A binder for this site on a LuxR family transcriptional regulator from Burkholderiales has to satisfy two kinds of chemistry at once. The target's helices present a largely nonpolar surface edged with charges, while the adjoining loops carry aspartates, a histidine and a lysine, all costly to strip of water without offering a partner.

Target sequence: MNKDADVNRVSANASAGRVRVLIADDHALVREGLRKVLELDAAIALAGEAASASETLSRLEQGGVDLVLLDLLMPGCTDVDLIERIVKAHPQLPVLVLTMHADPHIARRALEAGARGYLTKDISTELLIEAVHQVAAGRSYVDPTLSAALIRPQTEVPQPLEQLSARERQVLVALVQGRALIDIAAELNVAPNTVSTYKSRLMEKLGQSSLSDLVRYSIRHGLAG

Starting design, a helical minibinder of 63 residues: SSERARKFREFLKRFRTESKLFTNMYVYQKKKQGEDISDDDLEEIGRKIKELFEELYREFLAQ

Structure prediction before any mutation:
Amino acid sequence: MNKDADVNRVSANASAGRVRVLIADDHALVREGLRKVLELDAAIALAGEAASASETLSRLEQGGVDLVLLDLLMPGCTDVDLIERIVKAHPQLPVLVLTMHADPHIARRALEAGARGYLTKDISTELLIEAVHQVAAGRSYVDPTLSAALIRPQTEVPQPLEQLSARERQVLVALVQGRALIDIAAELNVAPNTVSTYKSRLMEKLGQSSLSDLVRYSIRHGLAG
Amino acid sequence: SSERARKFREFLKRFRTESKLFTNMYVYQKKKQGEDISDDDLEEIGRKIKELFEELYREFLAQ
């Protein structure tokens, strides 16, 4: 039967010596960025992508994955439940978390659930790639900034965006979407000059002098501040 | 009202963080290929970040 020979050839050629990474994150932009940088590394192969807890589990049943790069904020993810399910079903499969959650309590629970590493999405690209290699080699990796947060109380750095009022935030979102002030006013049930006032205040708080500058600011900083 | 404000702050934080993550990975790729960031690259980054903003905002409104 030729089927056994075909399977053996494909397996032997497809991933010899490379770490096969599954990317599990619900936003296509994040997956696109991760694919771009992981594919540059000769020792890494992309095993696939998933956008939900159920897609992740379904893909892992197919095999061919050496490491899961896992976001905790996907549809179907509750706390660290997905980590527990992956580890139970695939006890040799390292799970490296890459998520928004900088909370040390969540990170502790993820590691207790069996994750081999925990990174926040603030991590540099260089350290992300290093973490993938170390976890694939059987080591644990915790983001150095998270380790510092576990030792010291987490300090929230003041962000210009967090200082916006609720109305200012609503206006910011609409302006970035390219909506006219009169349409924003109608949606918010306020007078157009009230929206103009909110626009002026948010521009001042963000240090921007025009809508074009606000858009460039958003691109340059990723609204990270 | 306070729960709505909290969810809005989480939306903005997620947008900021994921936009920065993508941008940094894009720049890293270009640097590793020996390339500088062009005006076309800035336009491409901006377009994708706007799409992310719209997607995350729809998710926020659906909550």

Every structure and outcome here reflects a computed view of the interface, and none is a laboratory measurement. Swaps always refer to the binder, and target residues are identified as such.

## Variant 1: Y28F/Q29L

In the binder's first helix, Y28 lies against target V37, L40, T125 and E126, and Q29 against target K36 and L40. Swapping both gives a large gain in predicted affinity, and this becomes the best design so far.

F28 keeps target T125 and E126, trading V37 and L40 for I129, while binder L29 adds target V37. Removing a hydroxyl and an amide probably suits this greasy patch, though neither swap can be credited alone.

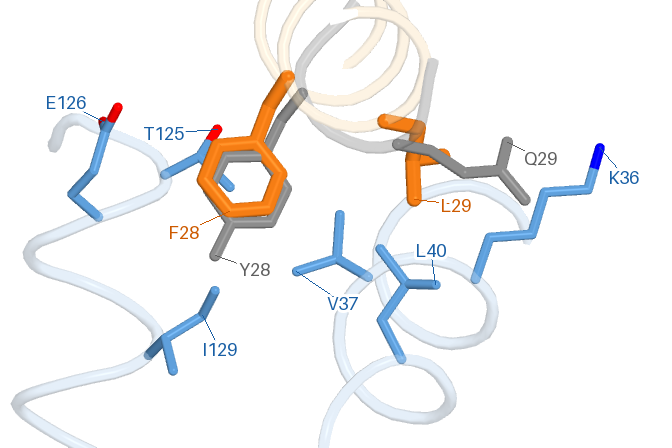
Y28F/Q29L, with old side chains in gray, new ones in orange, and target K36, V37, L40, T125, E126 and I129 in blue. Dashes in these pictures mark polar contacts in a single prediction; the discussion ignores those that don't recur across predictions.

## Variant 2: F22D/L52F

Binder F22 rests on target L29 and G33, and L52, in the second helix, on target H27 and L29. This pair seems to hurt predicted binding badly and is dropped.

No reliable bound arrangement emerges. A plausible cause is the charged aspartate facing a nonpolar surface, although the bulkier F52 may contribute.

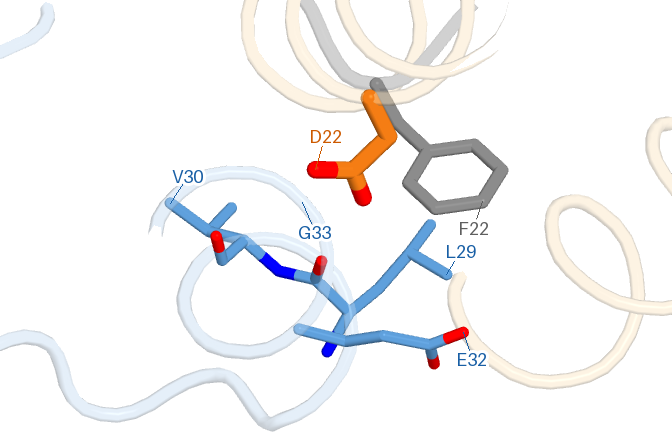
F22D overlaid on the earlier design's pose, near target L29, V30, E32 and G33.

## Variant 3: L21W/F22M

Binder L21 touches target K121, and F22 covers target L29 and G33. With both replaced, modelled affinity appears far lower than that of the best design so far.

W21 reaches target V30, L34, L98, K121 and D122 and hydrogen-bonds to the I123 backbone. M22 exchanges target G33 for V30, and binder E18 loses its packing against target H27 and V30. The tryptophan may displace its neighbors, or the F22 ring may be missed. More contacts need not mean a better fit.

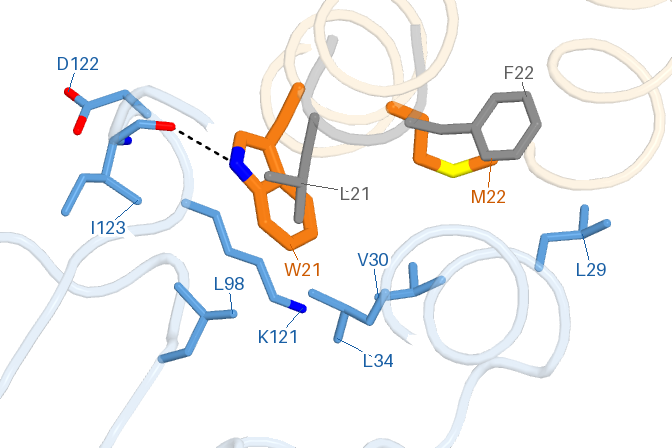
L21W/F22M among target L29, V30, L34, L98, K121, D122 and I123.

## Variant 4: M25K/L52Q

Binder M25 sits on target G33, L34 and V37, and L52 on target H27 and L29. Once these swaps are in the sequence, affinity is expected to fall steeply.

The binder cannot be placed with confidence. Both swaps put polar groups where nonpolar ones were packed, and burying the lysine's charge is probably especially costly.

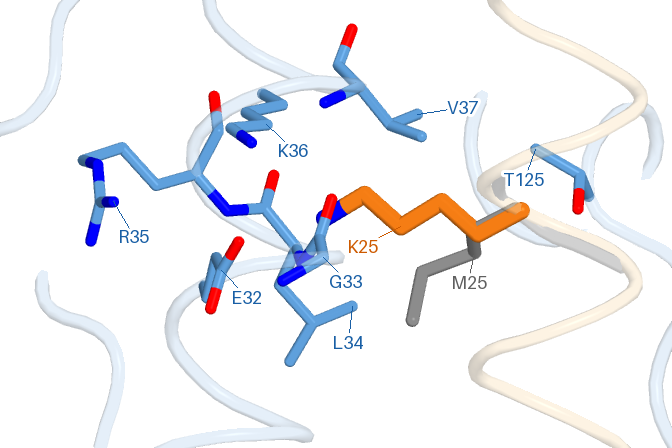
M25K superimposed on the earlier design's pose, beside target G33, L34, V37 and their neighbors.

## Variant 5: K13A/F28V

Binder K13 leans on target M100, and F28 on target T125, E126 and I129. The binder with both shortened is a much weaker predicted hit than the best design so far.

A13 only grazes target M100, V28 retains just target T125, and binder L29 loses target V37. The smaller side chains probably leave too much surface uncovered.

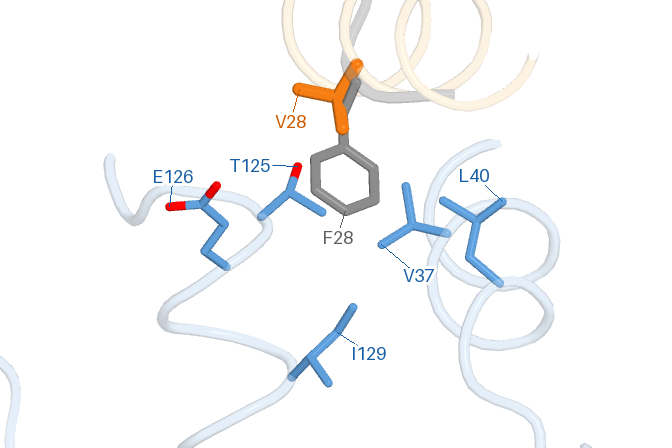
F28V with target V37, L40, T125, E126 and I129.

## Variant 6: F28N/L56R

Here F28 gives up its place on target T125, E126 and I129 to asparagine, and L56, beside target H27, becomes arginine. The result is a large loss of predicted affinity.

The complex is too uncertain for contacts to be read. A small amide is likely a poor substitute for an aromatic ring, but the arginine may share the blame.

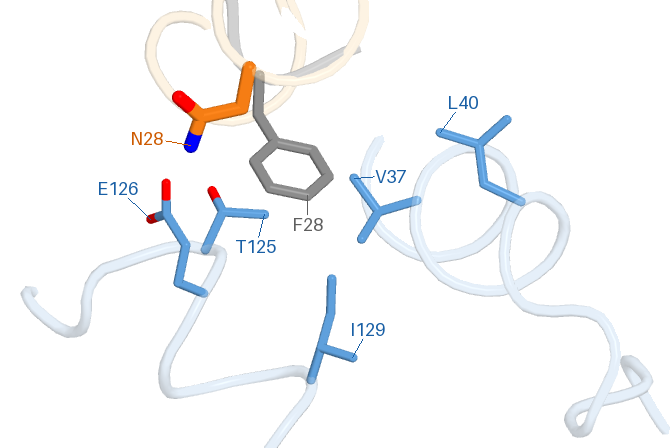
F28N set onto the earlier design's pose, near target V37, L40, T125, E126 and I129.

## Variant 7: L29V/L52H

The binder's L29 contacts target K36, V37 and L40, while L52 contacts the target's H27 and L29. These swaps seem to help predicted binding, and both are carried forward in the new best design so far.

V29 and H52 keep the same partners. Elsewhere, binder F22 gains target E32, E18 loses target H27, including a hydrogen bond, and K48 leaves target L29. The binder may settle a little differently, but the contacts do not clearly explain the gain.

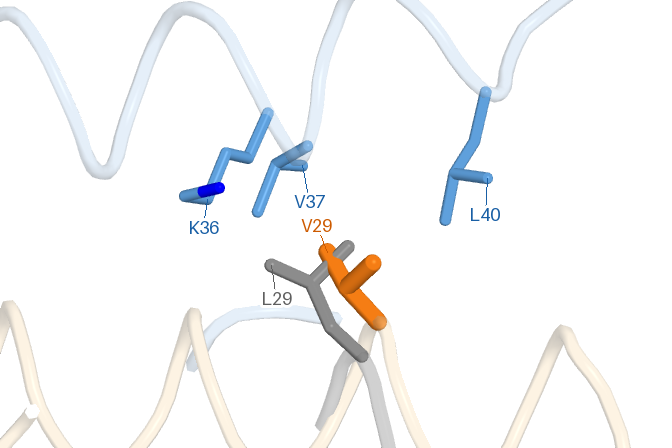
L29V against target K36, V37 and L40.

## Variant 8: H52L/E55S

Binder H52 and E55 both touch target H27, and H52 also meets target L29. This variant's computed affinity appears lower than that of variant 7, so neither swap stays.

L52 keeps the histidine's partners, but S55 makes no lasting contact. Binder E18 regains its hydrogen bond to target H27, evidently without compensating. The loss could reflect a preference for histidine at 52, the serine's short reach, or both.

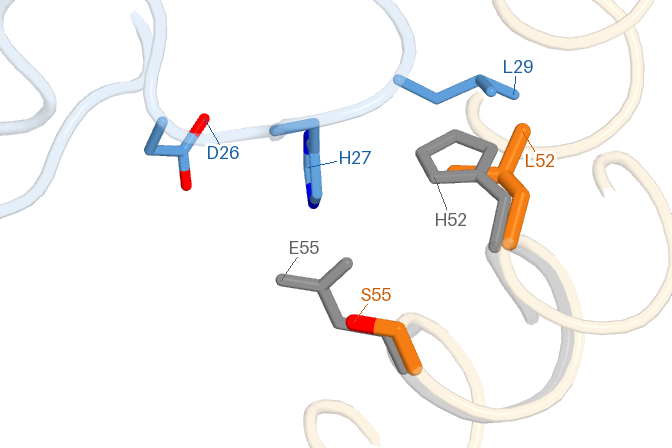
H52L/E55S beside target D26, H27 and L29.

## Variant 9: K13R/M25Q

Binder K13 touches target M100, and M25 covers target G33, L34 and V37. With arginine and glutamine in their places, affinity is predicted to be far lower.

No dependable pose is found. Arginine preserves the charge at 13, so suspicion falls more naturally on the polar amide at 25, though this pair cannot separate them.

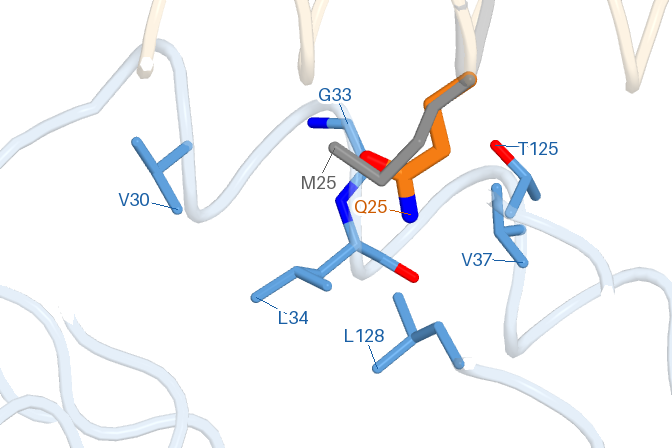
M25Q overlaid on the earlier design's pose, with target V30, G33, L34, V37, T125 and L128.

## Variant 10: L21M/M25Q

The same swap of M25 now accompanies a change to L21, which lies along target K121. This binder is a weaker predicted hit than the best design so far.

M21 adds target V30, while Q25 keeps target G33 and V37 but loses L34. Glutamine can therefore be accommodated here, yet every polar replacement of M25 has come with a loss, suggesting that the spot favors a nonpolar side chain.

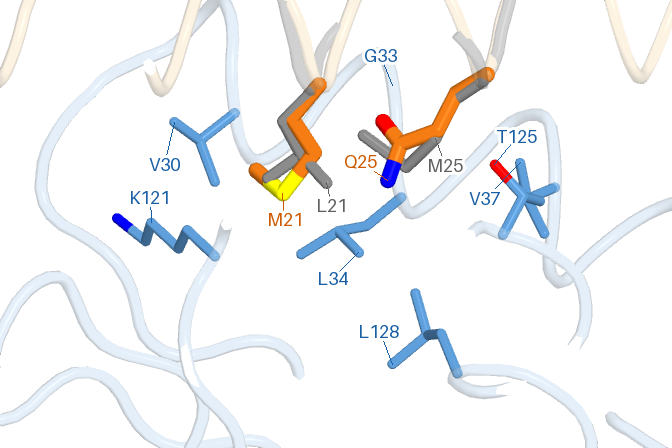
L21M/M25Q near target V30, G33, L34, V37 and K121.

## Variant 11: E18N/I49L

Binder E18 touches target V30 and forms a salt bridge with target K121, but sits near the like charges of target D25 and D71. Binder I49 scarcely reaches target L29. The swaps leave predicted affinity about level and are not kept.

N18 still touches target V30 and hydrogen-bonds to K121, and L49 now packs against target L29. Binder R14 loses its salt bridge to target D71. Less repulsion and added packing may offset the lost ion pairs.

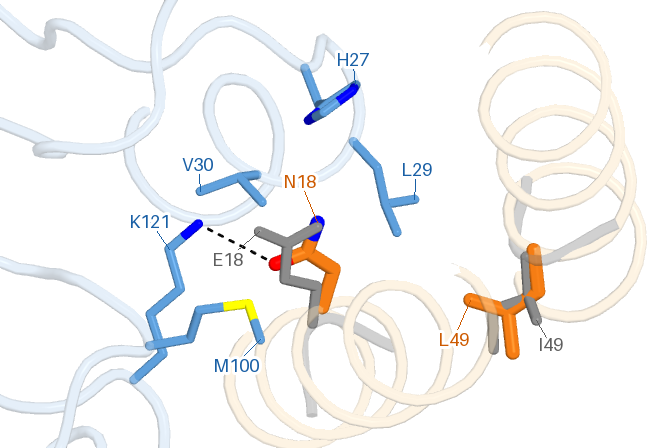
E18N/I49L with target H27, L29, V30, M100 and K121.

## Variant 12: E18D/F28Y

Binder E18, paired with target K121, is shortened, and F28, now on target L40, T125, E126 and I129, regains its hydroxyl. The combination seems neutral for predicted binding and is set aside.

D18 keeps the salt bridge without crowding the target's aspartates, and Y28 exchanges target L40 for V37. Preserving the charge and the ring probably preserves most of their contribution.

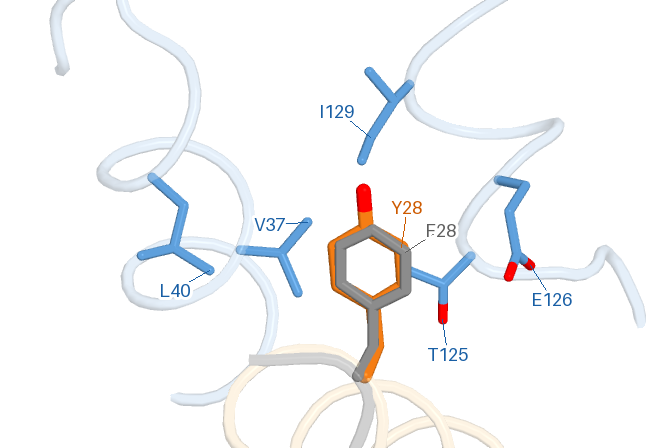
F28Y beside target V37, L40, T125, E126 and I129.

## Variant 13: E3D/F28Y

Binder E3 has no stable target contact, so this pair nearly isolates the ring lying on target L40, T125, E126 and I129. Modelled affinity appears about the same as for the best design so far, which stands.

D3 also finds no partner, and Y28 keeps those of F28. The hydroxyl seems to matter little here, hinting that variant 1 owed more to Q29L, albeit in a different background.

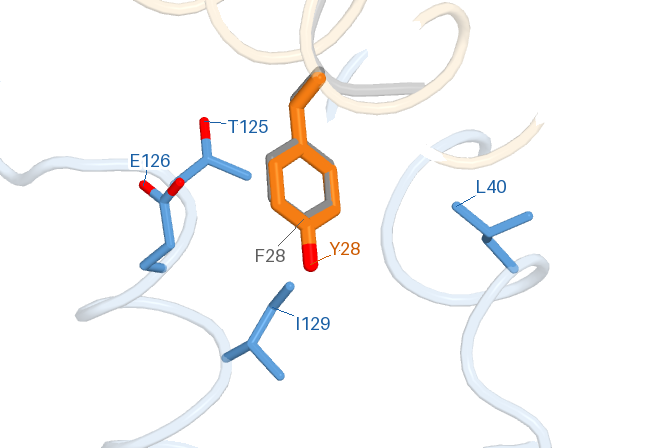
F28Y against target L40, T125, E126 and I129.

## Variant 14: K13R/L21K

Binder K13 rests on target M100, and L21 on target K121. Once both are swapped, affinity is expected to be lower.

R13 keeps its packing and hydrogen-bonds to the backbone of target M100. K21 bonds to the backbone of target I123 but no longer packs on target K121. The new bonds may not repay the lost packing and the cost of bringing another positive charge toward that lysine.

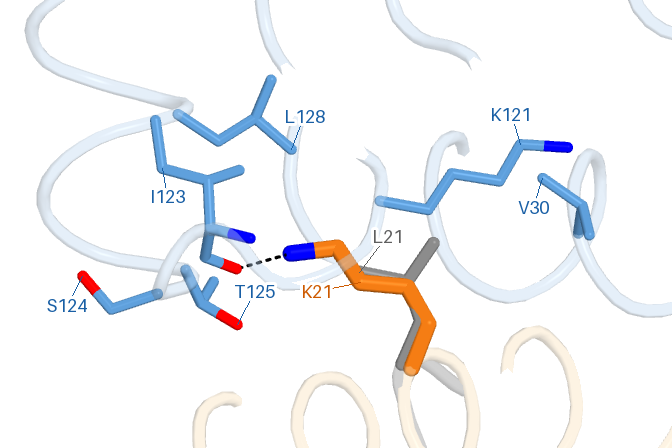
L21K near target V30, K121, I123, S124, T125 and L128.

## Variant 15: F8Y/T17V

Binder F8 makes no persistent target contact, while T17 touches target M100 and K121. The binder with these swaps is a comparable predicted hit and does not replace the best design so far.

Y8 stays out of the interface, and V17 keeps both partners. Valine resembles threonine in shape, so position 17 probably contributes packing more than polarity.

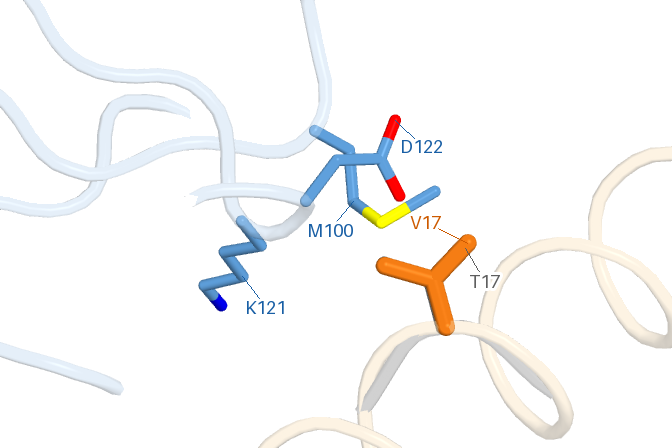
T17V, with the old binder laid onto the new pose, beside target M100, K121 and D122.

## Variant 16: E18R/K32G

Binder E18 pairs with target K121, and K32 lies on target L40. These swaps bring a large drop in predicted affinity.

R18 touches target H27 and V30 but puts a like charge near K121, and binder R14 loses its salt bridges to target D26 and D71. G32 hardly reaches target L40. The charge reversal probably disrupts the loop interactions, while glycine may also loosen the helix.

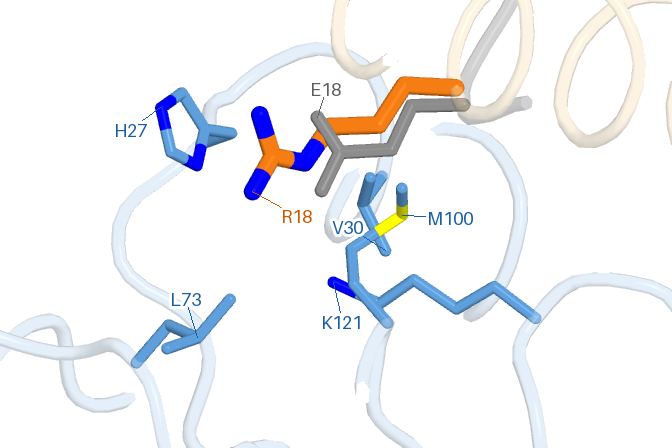
E18R among target H27, V30, L73, M100 and K121.

## Variant 17: F22Y/V29M

Binder F22 covers target L29, E32 and G33, and V29 meets target K36, V37 and L40. The swaps seem to make little difference to predicted binding and are not adopted.

Y22 adds target K36, as does binder Y26. M29 loses target V37, which binder F28 picks up. An aromatic ring at 22 and a nonpolar residue at 29 apparently maintain similar coverage.

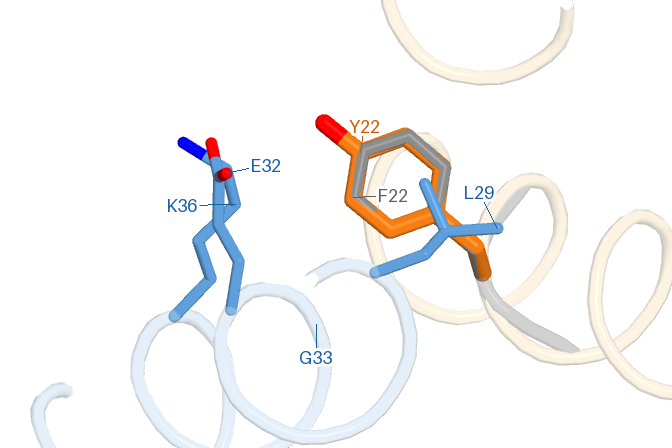
F22Y with target L29, E32, G33 and K36.

## What the predictions favor

The overall best is variant 7, which carries Y28F/Q29V/L52H relative to the start and is predicted to bind far better.

Its sequence: SSERARKFREFLKRFRTESKLFTNMYVFVKKKQGEDISDDDLEEIGRKIKEHFEELYREFLAQ

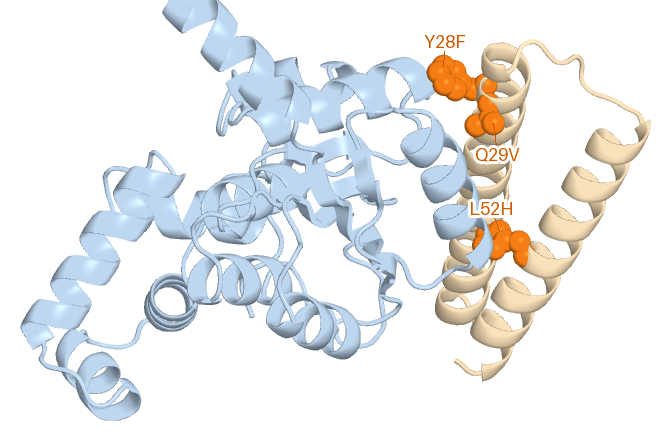
The whole final complex, with the target in pale blue, the binder in pale orange and the side chains that differ from the start as orange spheres.

The predictions favor a nonpolar stripe along the binder's first helix: leucine at 21, methionine at 25, phenylalanine or tyrosine at 22 and 28, and a hydrophobic residue such as valine or methionine at 29. At the target's loops, they favor keeping binder R14 paired with target D26 and D71, and an acid or small amide at 18 facing target K121. Threonine or valine serves at 17. In the best design, H52, E55, L56 and E59 of the second helix surround target H27.

Because the swaps come in pairs, these preferences are inferences. They argue against polar or charged side chains in the stripe, tryptophan at 21, loss of either aromatic ring, and a positive charge at 18. Against this target, extra hydrogen bonds do not appear to make up for lost nonpolar fit.